# Side-chain swaps in a minibinder against ribulose-phosphate 3-epimerase

The target was a bacterial ribulose-phosphate 3-epimerase, an enzyme of the pentose phosphate pathway. The binding site lay mainly along its N-terminal helix and the loop that follows, together with the C-terminal end of the chain. The starting design was an 83-residue minibinder that met this site with two helices.

Target sequence: MTSRKDGFVSFIFNKIFIMTFLIAPSLLSADMTRLGDEIEAVMAAGADMIHFDVMDNHYVPNLTLGPFVCQHIIERFPDLIVDVHLMVNPVDELITQFAKAGAKRISIHPDSTIHLDRSLALIRELGSQAGLVLNPATSPDCIQWCLKRLDFVLVMTVNPGFAGQTLIPQVIDKIAMIHERYPTLPISVDGGVTAHNIQKLAQAGATHFVAGSAIFADKDYKKSITAMRTQLSAL

Starting binder sequence: SKEALKKFDKNMEKQYEKQSKFIDEEFEEYVEEEIEEKGGKATDEDYKEFEELKKELYERLDKQHDKNKKKRLKDLLEALKNQ

In silico complex, binder last:
Amino acid sequence: MTSRKDGFVSFIFNKIFIMTFLIAPSLLSADMTRLGDEIEAVMAAGADMIHFDVMDNHYVPNLTLGPFVCQHIIERFPDLIVDVHLMVNPVDELITQFAKAGAKRISIHPDSTIHLDRSLALIRELGSQAGLVLNPATSPDCIQWCLKRLDFVLVMTVNPGFAGQTLIPQVIDKIAMIHERYPTLPISVDGGVTAHNIQKLAQAGATHFVAGSAIFADKDYKKSITAMRTQLSAL
Amino acid sequence: SKEALKKFDKNMEKQYEKQSKFIDEEFEEYVEEEIEEKGGKATDEDYKEFEELKKELYERLDKQHDKNKKKRLKDLLEALKNQ
């Protein structure tokens, strides 16, 4: 009774949490020599979670942070939601390592595995929320065939691999198409998100906003996050 | 700015309605599954426990909604002052 009830209550409020507007600073734009302090500052400034980009120099021409760093972050901040974006090929071993490190959200690209259904199922089996990542030119057609495996989709509004890029405007139409077709599926967006475009992204149906340089480049993180919140509150 | 506040209130109401519909639908399914686990028959005590659970869900939703609304309203009012 109590164990099944507690699981149901947790399920309900986890889903309600991801149905609200969420701001996720991308650590790719943070000062890597002070990462723990950067996380503490940006969370105190009003962020909802952190976005953790994993690159292997095979899927994208860049190399970033691994599960060991994610584990240390979660050990220091045990209540922190870490949103892991795997830009790696092959992907399944790193799914396992990041889930075991405590990542709450794990998103993968459909072309990082020849067994997308199985890879998404692995994320959920290990207790993490499963996300599907769509690059700017990637069709959303496969969503219909894995919808029951998904907790969210991550729509890239820039090509993955580097910080500081400008949003690709035609991807906003793709966000709107996904939202119209799957109105209860949360949509995360990553790439060129700023206070100036966040409202248009939200109007298209996005509810999770990954932002890097828009938050970290100006050392007043509270001001930057408040500007984004203000635009979202007008909706 | 009166227009912005009316739109804000309407959008917060829409968010609450979506969340409460989600709770209602998932709660109904949860109750059906719990009754099925008991062999298809639930006692008066079981129904009291279901009602208490629904009340707890809505109490928590209402508290989160009020907190979120206050925070977002504060941000909106700050933005309107800076225009």
């Amino acid at each position: 009774m109590t164990s099944r009830k507690d699981g149901f209550v947790s399920f309900i409020f986890n889903k309600i949490f991801i149905m609200t507007f969420l701001i996720a600073p991308s650590l790719l734009s943070a000062d890597m020599t002070r990462l723990g302090d950067e996380i503490e500052a940006v969370m105190a400034a009003g962020a909802d979670m952190i976005h953790f980009d994993v690159m292997d120099n095979h899927y994208v021409p860049n190399l970033t942070l691994g599960p060991f760093v994610c584990q240390h972050i979660i050990e220091r901040f045990p209540d922190l939601i870490v949103d892991v974006h795997l830009m790696v090929n092959p992907v399944d071993e790193l799914i396992t390592q990041f889930a075991k490190a405590g990542a709450k959200r794990i998103s993968i690209h459909p072309d990082s595995t020849i067994h997308l259904d199985r890879s998404l199922a692995l994320i959920r089996e290990l207790g993490s929320q499963a996300g599907l990542v769509l690059n700017p030119a990637t069709s959303p057609d496969c969503i219909q065939w894995c919808l029951k495996r998904l907790d969210f989709v991550l729509v890239m509004t820039v090509n993955p691999g580097f910080a500081g890029q400008t949003l690709i405007p035609q991807v906003i139409d793709k966000i709107a198409m996904i939202h119209e077709r799957y109105p209860t599926l949360p949509i995360s967006v990553d790439g060129g998100v700023t206070a100036h475009n966040i409202q248009k992204l939200a109007q298209a149906g996005a509810t999770h906003f990954v932002a890097g340089s828009a938050i970290f480049a100006d050392k007043d993180y509270k001001k930057s996050i408040t500007a984004m919140r203000t635009q979202l509150s007008a909706l | 700015s009166k227009e912005a506040l009316k739109k804000f209130d309407k959008n917060m109401e829409k968010q609450y309605e979506k969340q409460s519909k989600f709770i209602d639908e998932e709660f109904e399914e949860y109750v059906e599954e719990e009754i099925e686990e008991k062999g298809g028959k639930a006692t008066d005590e079981d129904y009291k426990e279901f009602e208490e659970l629904k009340k707890e869900l809505y109490e928590r939703l209402d508290k989160q909604h009020d907190k979120n609304k206050k925070k977002r309203l504060k941000d909106l009012l700050e933005a309107l002052k800076n225009q």

Every structure and effect reported here came from computational prediction, and none was measured. Each mutant was built from the best design up to that point, called the parent sequence, and compared with it.

## Contacts along the first binder helix

The first mutant carried Tyr30Trp, at a binder position where tyrosine rested against target Phe8. Against the target, it was predicted to perform on par with the parent sequence. Tryptophan kept the Phe8 contact and also reached target Lys5, but the larger ring apparently added little. The swap was not kept.

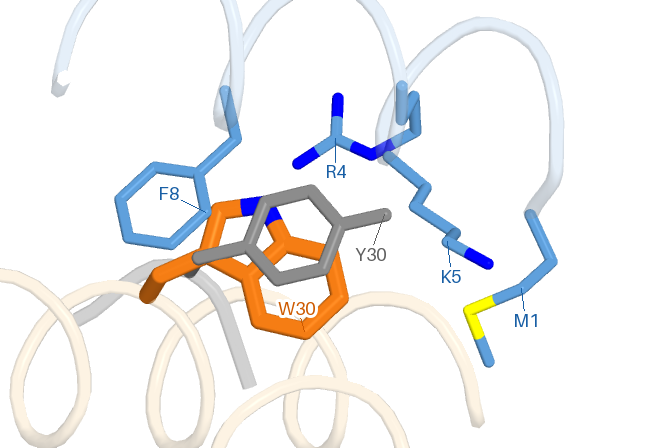
Tyr30Trp beside target Met1, Arg4, Lys5 and Phe8, with the old side chain in gray, the new one in orange and target residues in blue. Throughout, dashed lines are the polar contacts of just the one model drawn; the text goes by what most predictions agree on, which may be fewer bonds.

Lys18Leu replaced a binder lysine that lay against target Met19. This mutant was expected to gain a great deal of affinity, and it became the parent sequence. Leucine packed against target Pro183. Elsewhere, binder Phe22 reached target Thr184, binder Glu29 formed a salt bridge with target Lys148, and binder Leu76 met target Ser233, while binder Ile23 and Phe27 lost contact with target Ile16 and Phe8, respectively. A nonpolar side chain probably suited the methionine and proline surface better than a charged one, although the scattered changes suggest that a shift in the binder's seating also contributed.

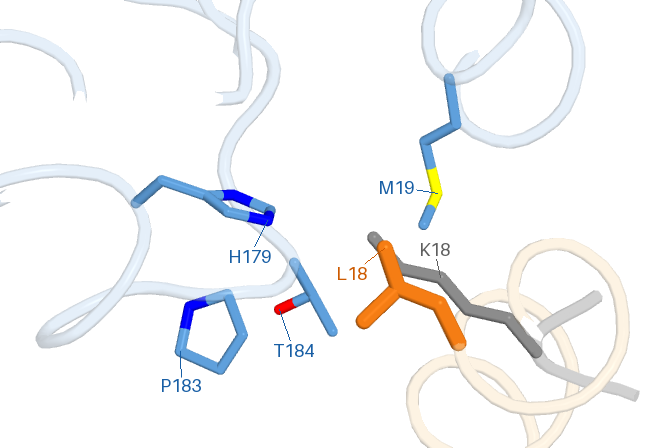
Lys18Leu with target Met19, His179, Pro183 and Thr184.

## The target's N-terminal helix and C-terminus

Leu57Arg changed a residue in the second binder helix that sat against target Val9 and Phe13. In the model, it rendered the binder far less sticky toward the target. No reliable bound arrangement emerged, so the arginine's contacts could not be assigned. The likely cause was the cost of burying a long, charged side chain among hydrophobic residues. Leucine stayed.

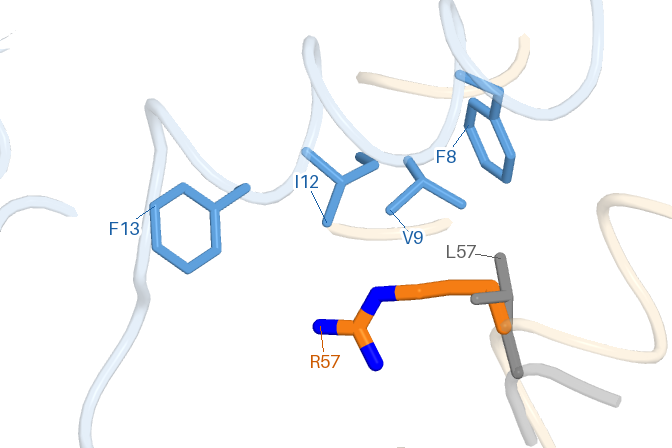
Leu57Arg with target Phe8, Val9, Ile12 and Phe13.

Asn11Phe removed a binder asparagine that touched the target's terminal Leu235 and hydrogen-bonded to its backbone. Under this swap, predicted binding was much worse. Phenylalanine lay against target Phe21 and Leu235, and binder Lys7 also reached Leu235, but the hydrogen bond was gone and binder Gln64 left target Phe13. The added nonpolar contact apparently could not replace a polar partner for the exposed chain end. Asparagine was retained.

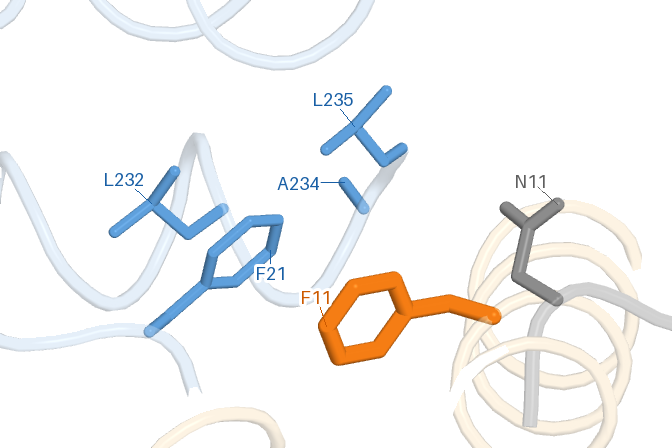
Asn11Phe with target Phe21, Leu232, Ala234 and Leu235.

## Around target Lys15 and Thr184

Phe22Leu shrank a binder side chain that contacted target Phe11, Ile12, Lys15, Met19 and Thr184. Its computed effect on binding was neutral. Leucine held only Lys15 and Thr184. Binder Ile23 moved from target Ile12 to Ile16, binder Tyr30 reached target Lys5, and binder Leu57 lost target Phe13. Repacking may have offset the smaller side chain, but the contacts did not clearly explain the tolerance. The parent sequence kept phenylalanine.

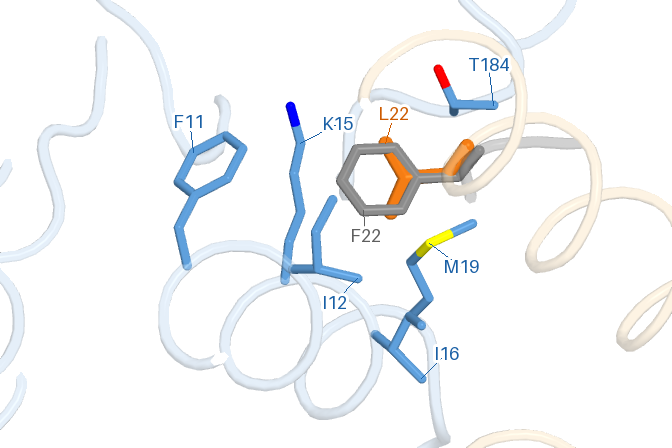
Phe22Leu with target Phe11, Ile12, Lys15, Ile16, Met19 and Thr184.

Lys21Leu altered a binder lysine that only grazed target Pro183. The mutant was predicted to perform better than the parent sequence and took its place. Leucine settled against target Thr184, one helical turn from binder Leu18. It probably extended the nonpolar patch covering this target loop, since threonine offers a methyl group to pack against.

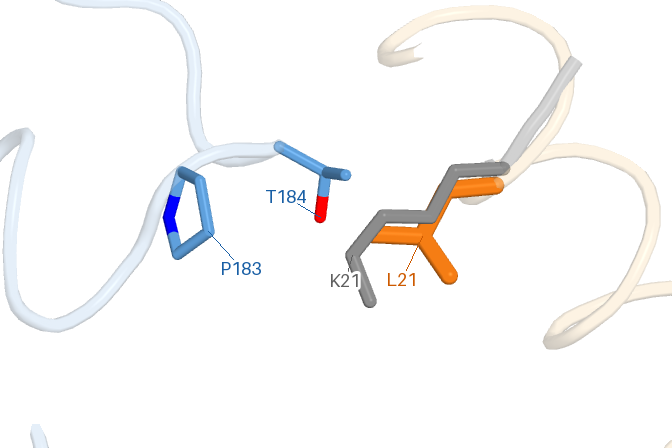
Lys21Leu with target Pro183 and Thr184.

## The two ends of the target's N-terminal helix

Glu49Asp shortened a glutamate in the second binder helix that made only marginal contact with target Met1. This mutant was expected to lose affinity. Aspartate had no consistent contact with the target. So faint an interaction hardly explained the loss, and aspartate's lower preference for helices may have played a part. Glutamate remained.

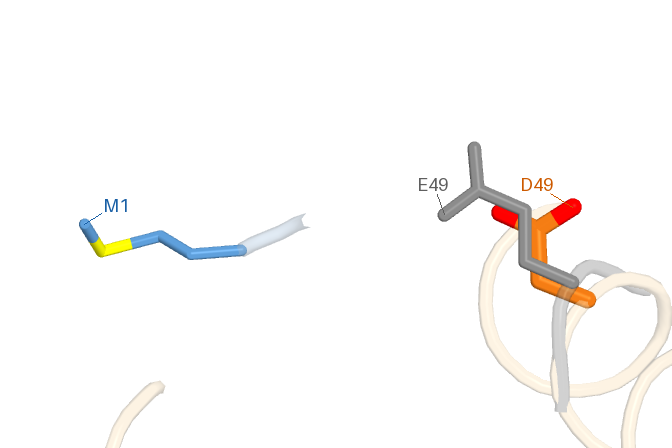
Glu49Asp with target Met1.

Gln19Arg replaced a binder glutamine nestled against target Ile16 and Met19. It rendered the modelled binder less sticky. Arginine kept both contacts and hydrogen-bonded to the backbone of target Met19, while binder Gln15 lost its own bond to that backbone. One hydrogen bond was thus traded for another, and a charge was brought next to nonpolar residues, which plausibly accounted for the decline. The swap was discarded.

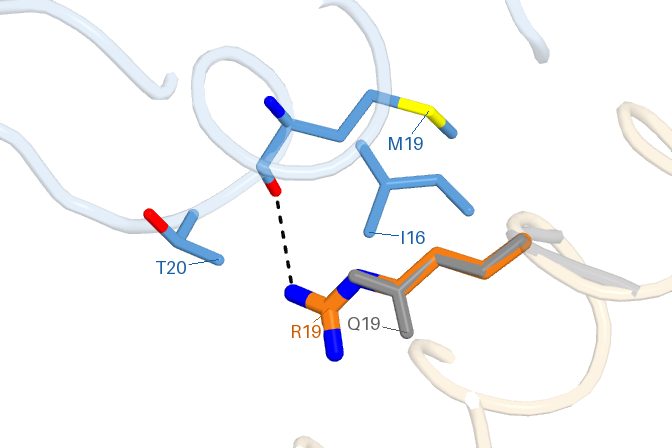
Gln19Arg with target Ile16, Met19 and Thr20.

## Around target Thr20 and Phe21

The next mutant combined Gln19Met, Gln64Asp, Asn68Tyr and Arg72Met. In the parent sequence, binder Gln19 contacted target Ile16 and Met19, binder Gln64 lay on target Phe13, and binder Asn68 brushed target Thr20. Binder Arg72 rested on target Phe21 and hydrogen-bonded to the backbones of target Leu232 and Leu235. With these swaps, predicted binding was better, and all four entered the parent sequence.

The methionine at binder position 19 kept the glutamine's partners, whereas Asp64 scarcely reached target Phe13. Tyr68 packed against target Thr20 and hydrogen-bonded to the backbone of target Phe21. Met72 gave up the arginine's hydrogen bonds and lay against target Phe21, Leu232 and Ser233. Binder Asn11 lost its packing against target Leu235 but kept its hydrogen bond. Better nonpolar coverage was a reasonable explanation, though no swap was tested alone and none could be credited individually.

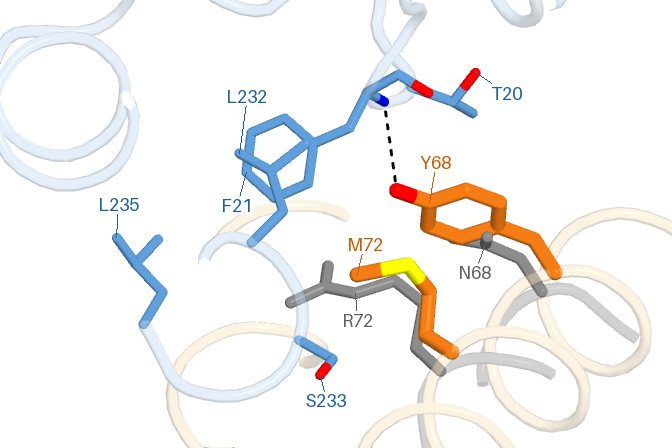
Arg72Met and Asn68Tyr with target Thr20, Phe21, Leu232, Ser233 and Leu235.

## The edges of the interface

Lys38Met changed a binder lysine that was barely within reach of target Met1. Its computed effect on binding was neutral. Methionine made similarly faint contact, suggesting that the position was too distant for a nonpolar side chain to bury much surface. The parent sequence was unchanged.

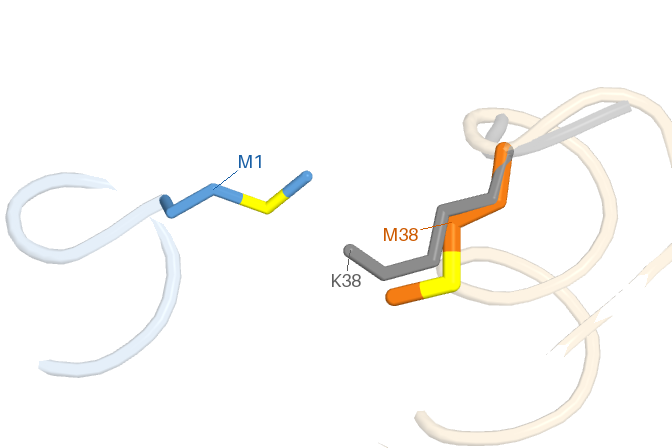
Lys38Met with target Met1.

Another mutant combined Phe8Val, Gln15Glu, Glu34Asn and Leu76Thr. Binder Phe8 had grazed target Ser233, and binder Gln15 had hydrogen-bonded to the backbone of target Met19. Binder Glu34 had formed a salt bridge with target Arg4, and binder Leu76 had covered target Ser233 and Ala234. The mutant was predicted to perform far worse than the parent sequence and was dropped.

Val8 and Thr76 only brushed target Ser233, while Glu15 and Asn34 grazed target Phe21 and Met1, respectively. Binder Leu57 gained target Ile12, but binder Phe22 left target Thr184, the bridge from binder Glu29 to target Lys148 broke, and binder Lys71 approached the like-charged target Arg229. Glutamate normally cannot donate a hydrogen bond as glutamine does, asparagine cannot form a salt bridge, and threonine offers less nonpolar surface than leucine. Any of these changes could have contributed.

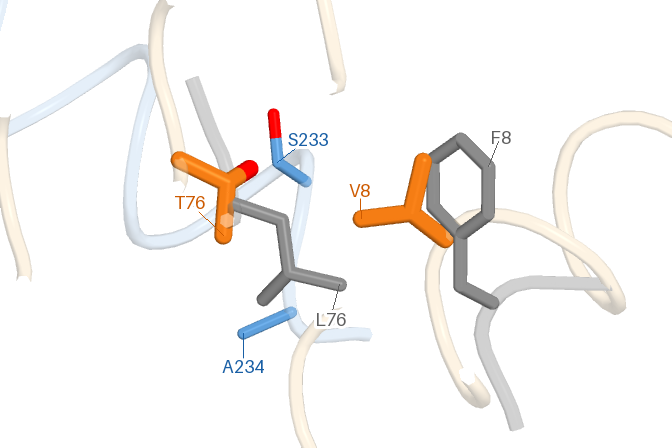
Leu76Thr and Phe8Val with target Ser233 and Ala234.

## The target's Pro183 loop and its surroundings

Leu18Ile exchanged the binder leucine on target Pro183 for its isomer. This mutant was expected to keep the affinity of the parent sequence. Isoleucine packed against target Thr184 instead, and binder Glu49 made closer contact with target Met1. The position appeared to need a medium-sized nonpolar side chain more than an exact shape. Leucine was kept.

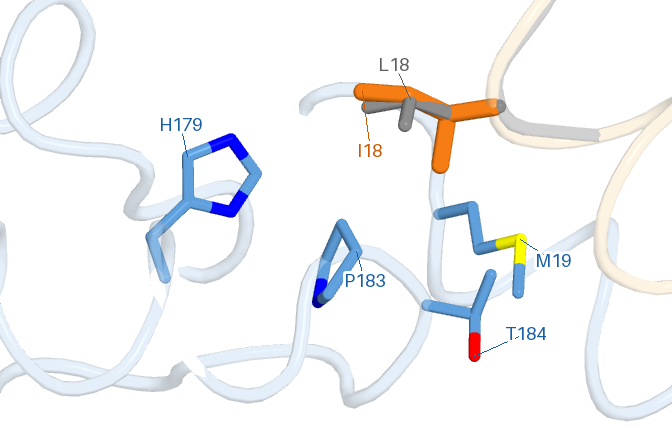
Leu18Ile with target Met19, His179, Pro183 and Thr184.

Phe22Trp enlarged the binder ring that contacted target Phe11, Ile12, Lys15, Met19 and Thr184. It rendered the binder less sticky in the prediction and was not adopted. Tryptophan retained all of these partners except Met19. Leucine had also lost Met19 without penalty, so an awkward fit of the bulkier ring was the more likely cause.

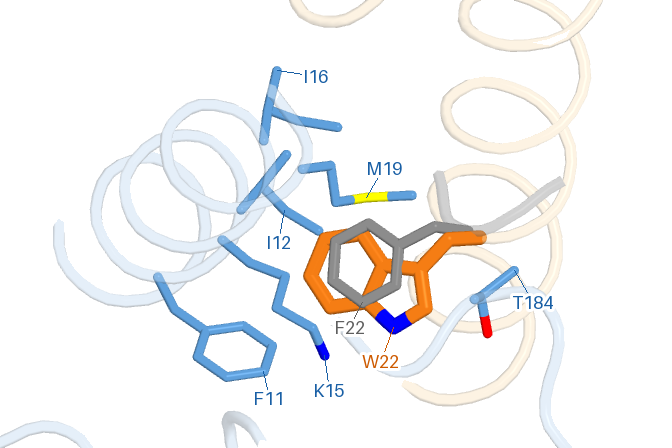
Phe22Trp with target Phe11, Ile12, Lys15, Ile16, Met19 and Thr184.

Glu29Trp removed the binder glutamate that formed a salt bridge with target Lys148. Under this swap, modelled binding was essentially unaffected. Tryptophan hardly touched Lys148, and a bridge between binder Glu37 and target Arg4 also disappeared. These ion pairs probably contributed little, as is common where water competes for the charges. The parent sequence kept glutamate.

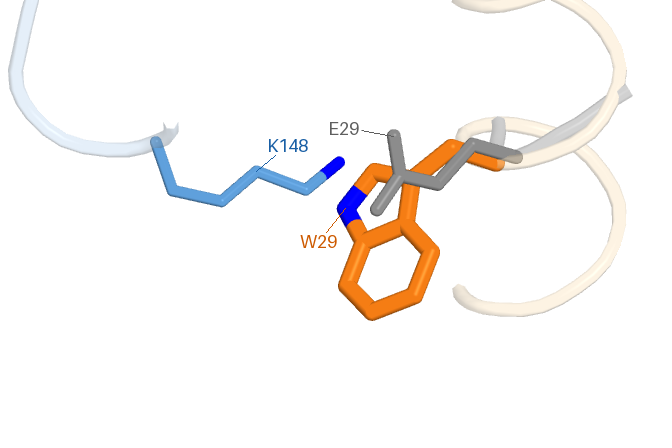
Glu29Trp with target Lys148.

A further mutant carried Phe8Gln, Leu18Ser, Lys38Ile and Arg60Trp. Binder Phe8 and Lys38 had only skimmed target Ser233 and Met1, respectively, while binder Leu18 had packed against target Pro183 and binder Arg60 against target Phe13. The predicted effect on binding was strongly negative, and the swaps were rejected.

Gln8 hydrogen-bonded to the backbone of target Ser233, Trp60 covered target Phe13 and Ile16, and binder Phe27 regained target Phe8. However, Ser18 only grazed target Met19 and Thr184, and Ile38 had no lasting contact. Binder Leu21 and Phe22 both left target Thr184, binder Asn11 lost its hydrogen bond to target Leu235, and binder Lys71 neared the like-charged target Arg229. Loss of the nonpolar patch on the loop would fit the earlier results at position 18, but this mutant did not isolate that cause.

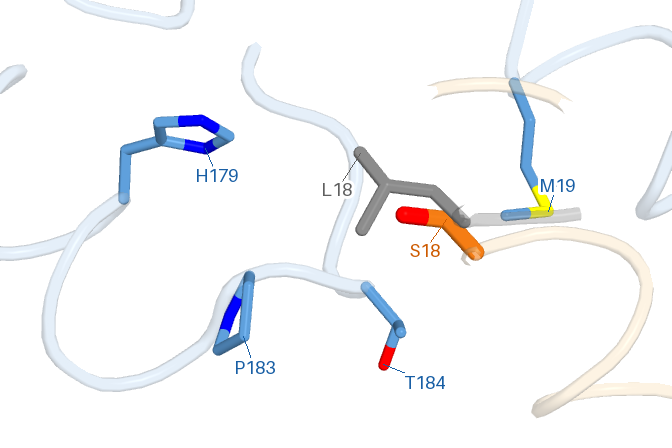
Leu18Ser with target Met19, His179, Pro183 and Thr184.

## The interface as a whole

The best design carried Lys18Leu, Gln19Met, Lys21Leu, Gln64Asp, Asn68Tyr and Arg72Met. It was predicted to bind far better than the starting design, and its interface was modelled with confidence.

Final binder sequence: SKEALKKFDKNMEKQYELMSLFIDEEFEEYVEEEIEEKGGKATDEDYKEFEELKKELYERLDKDHDKYKKKMLKDLLEALKNQ

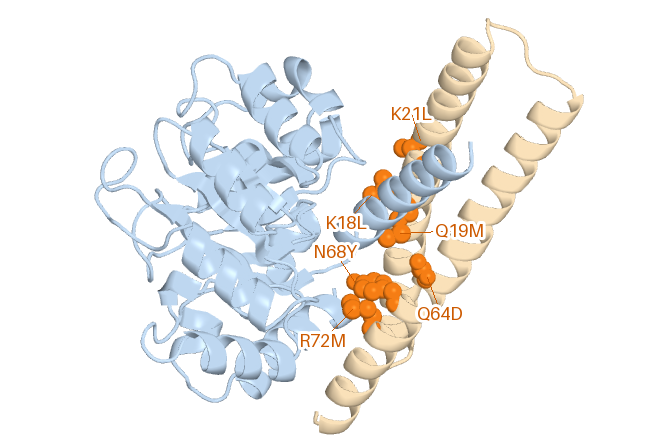
The whole final complex, with the target in pale blue, the binder in pale orange and the side chains that differ from the start as orange spheres.

The predictions favored a largely nonpolar binder face. Binder positions 22, 23, 53, 57 and 61 covered the target's N-terminal helix, where leucine was strongly preferred to arginine at 57, and phenylalanine or leucine to tryptophan at 22. The target's Pro183 and Thr184 loop favored leucine or isoleucine at binder position 18 and leucine at 21. Binder Met19, Tyr68 and Met72 suited the surface around target Met19, Thr20 and Phe21, though they were supported only as part of a combined mutant.

Among polar residues, the predictions favored keeping binder Asn11 at the target's C-terminal backbone and glutamate over aspartate at 49. Binder Gln15 may also be worth keeping, since both mutants that lost its hydrogen bond fared worse. Extra nonpolar surface at binder positions 29, 30 and 38 brought no predicted gain. The features to avoid were positive charge at binder positions 18, 19, 21 and 57, excess bulk at 22, and an aromatic ring in place of the hydrogen-bonding side chain at 11.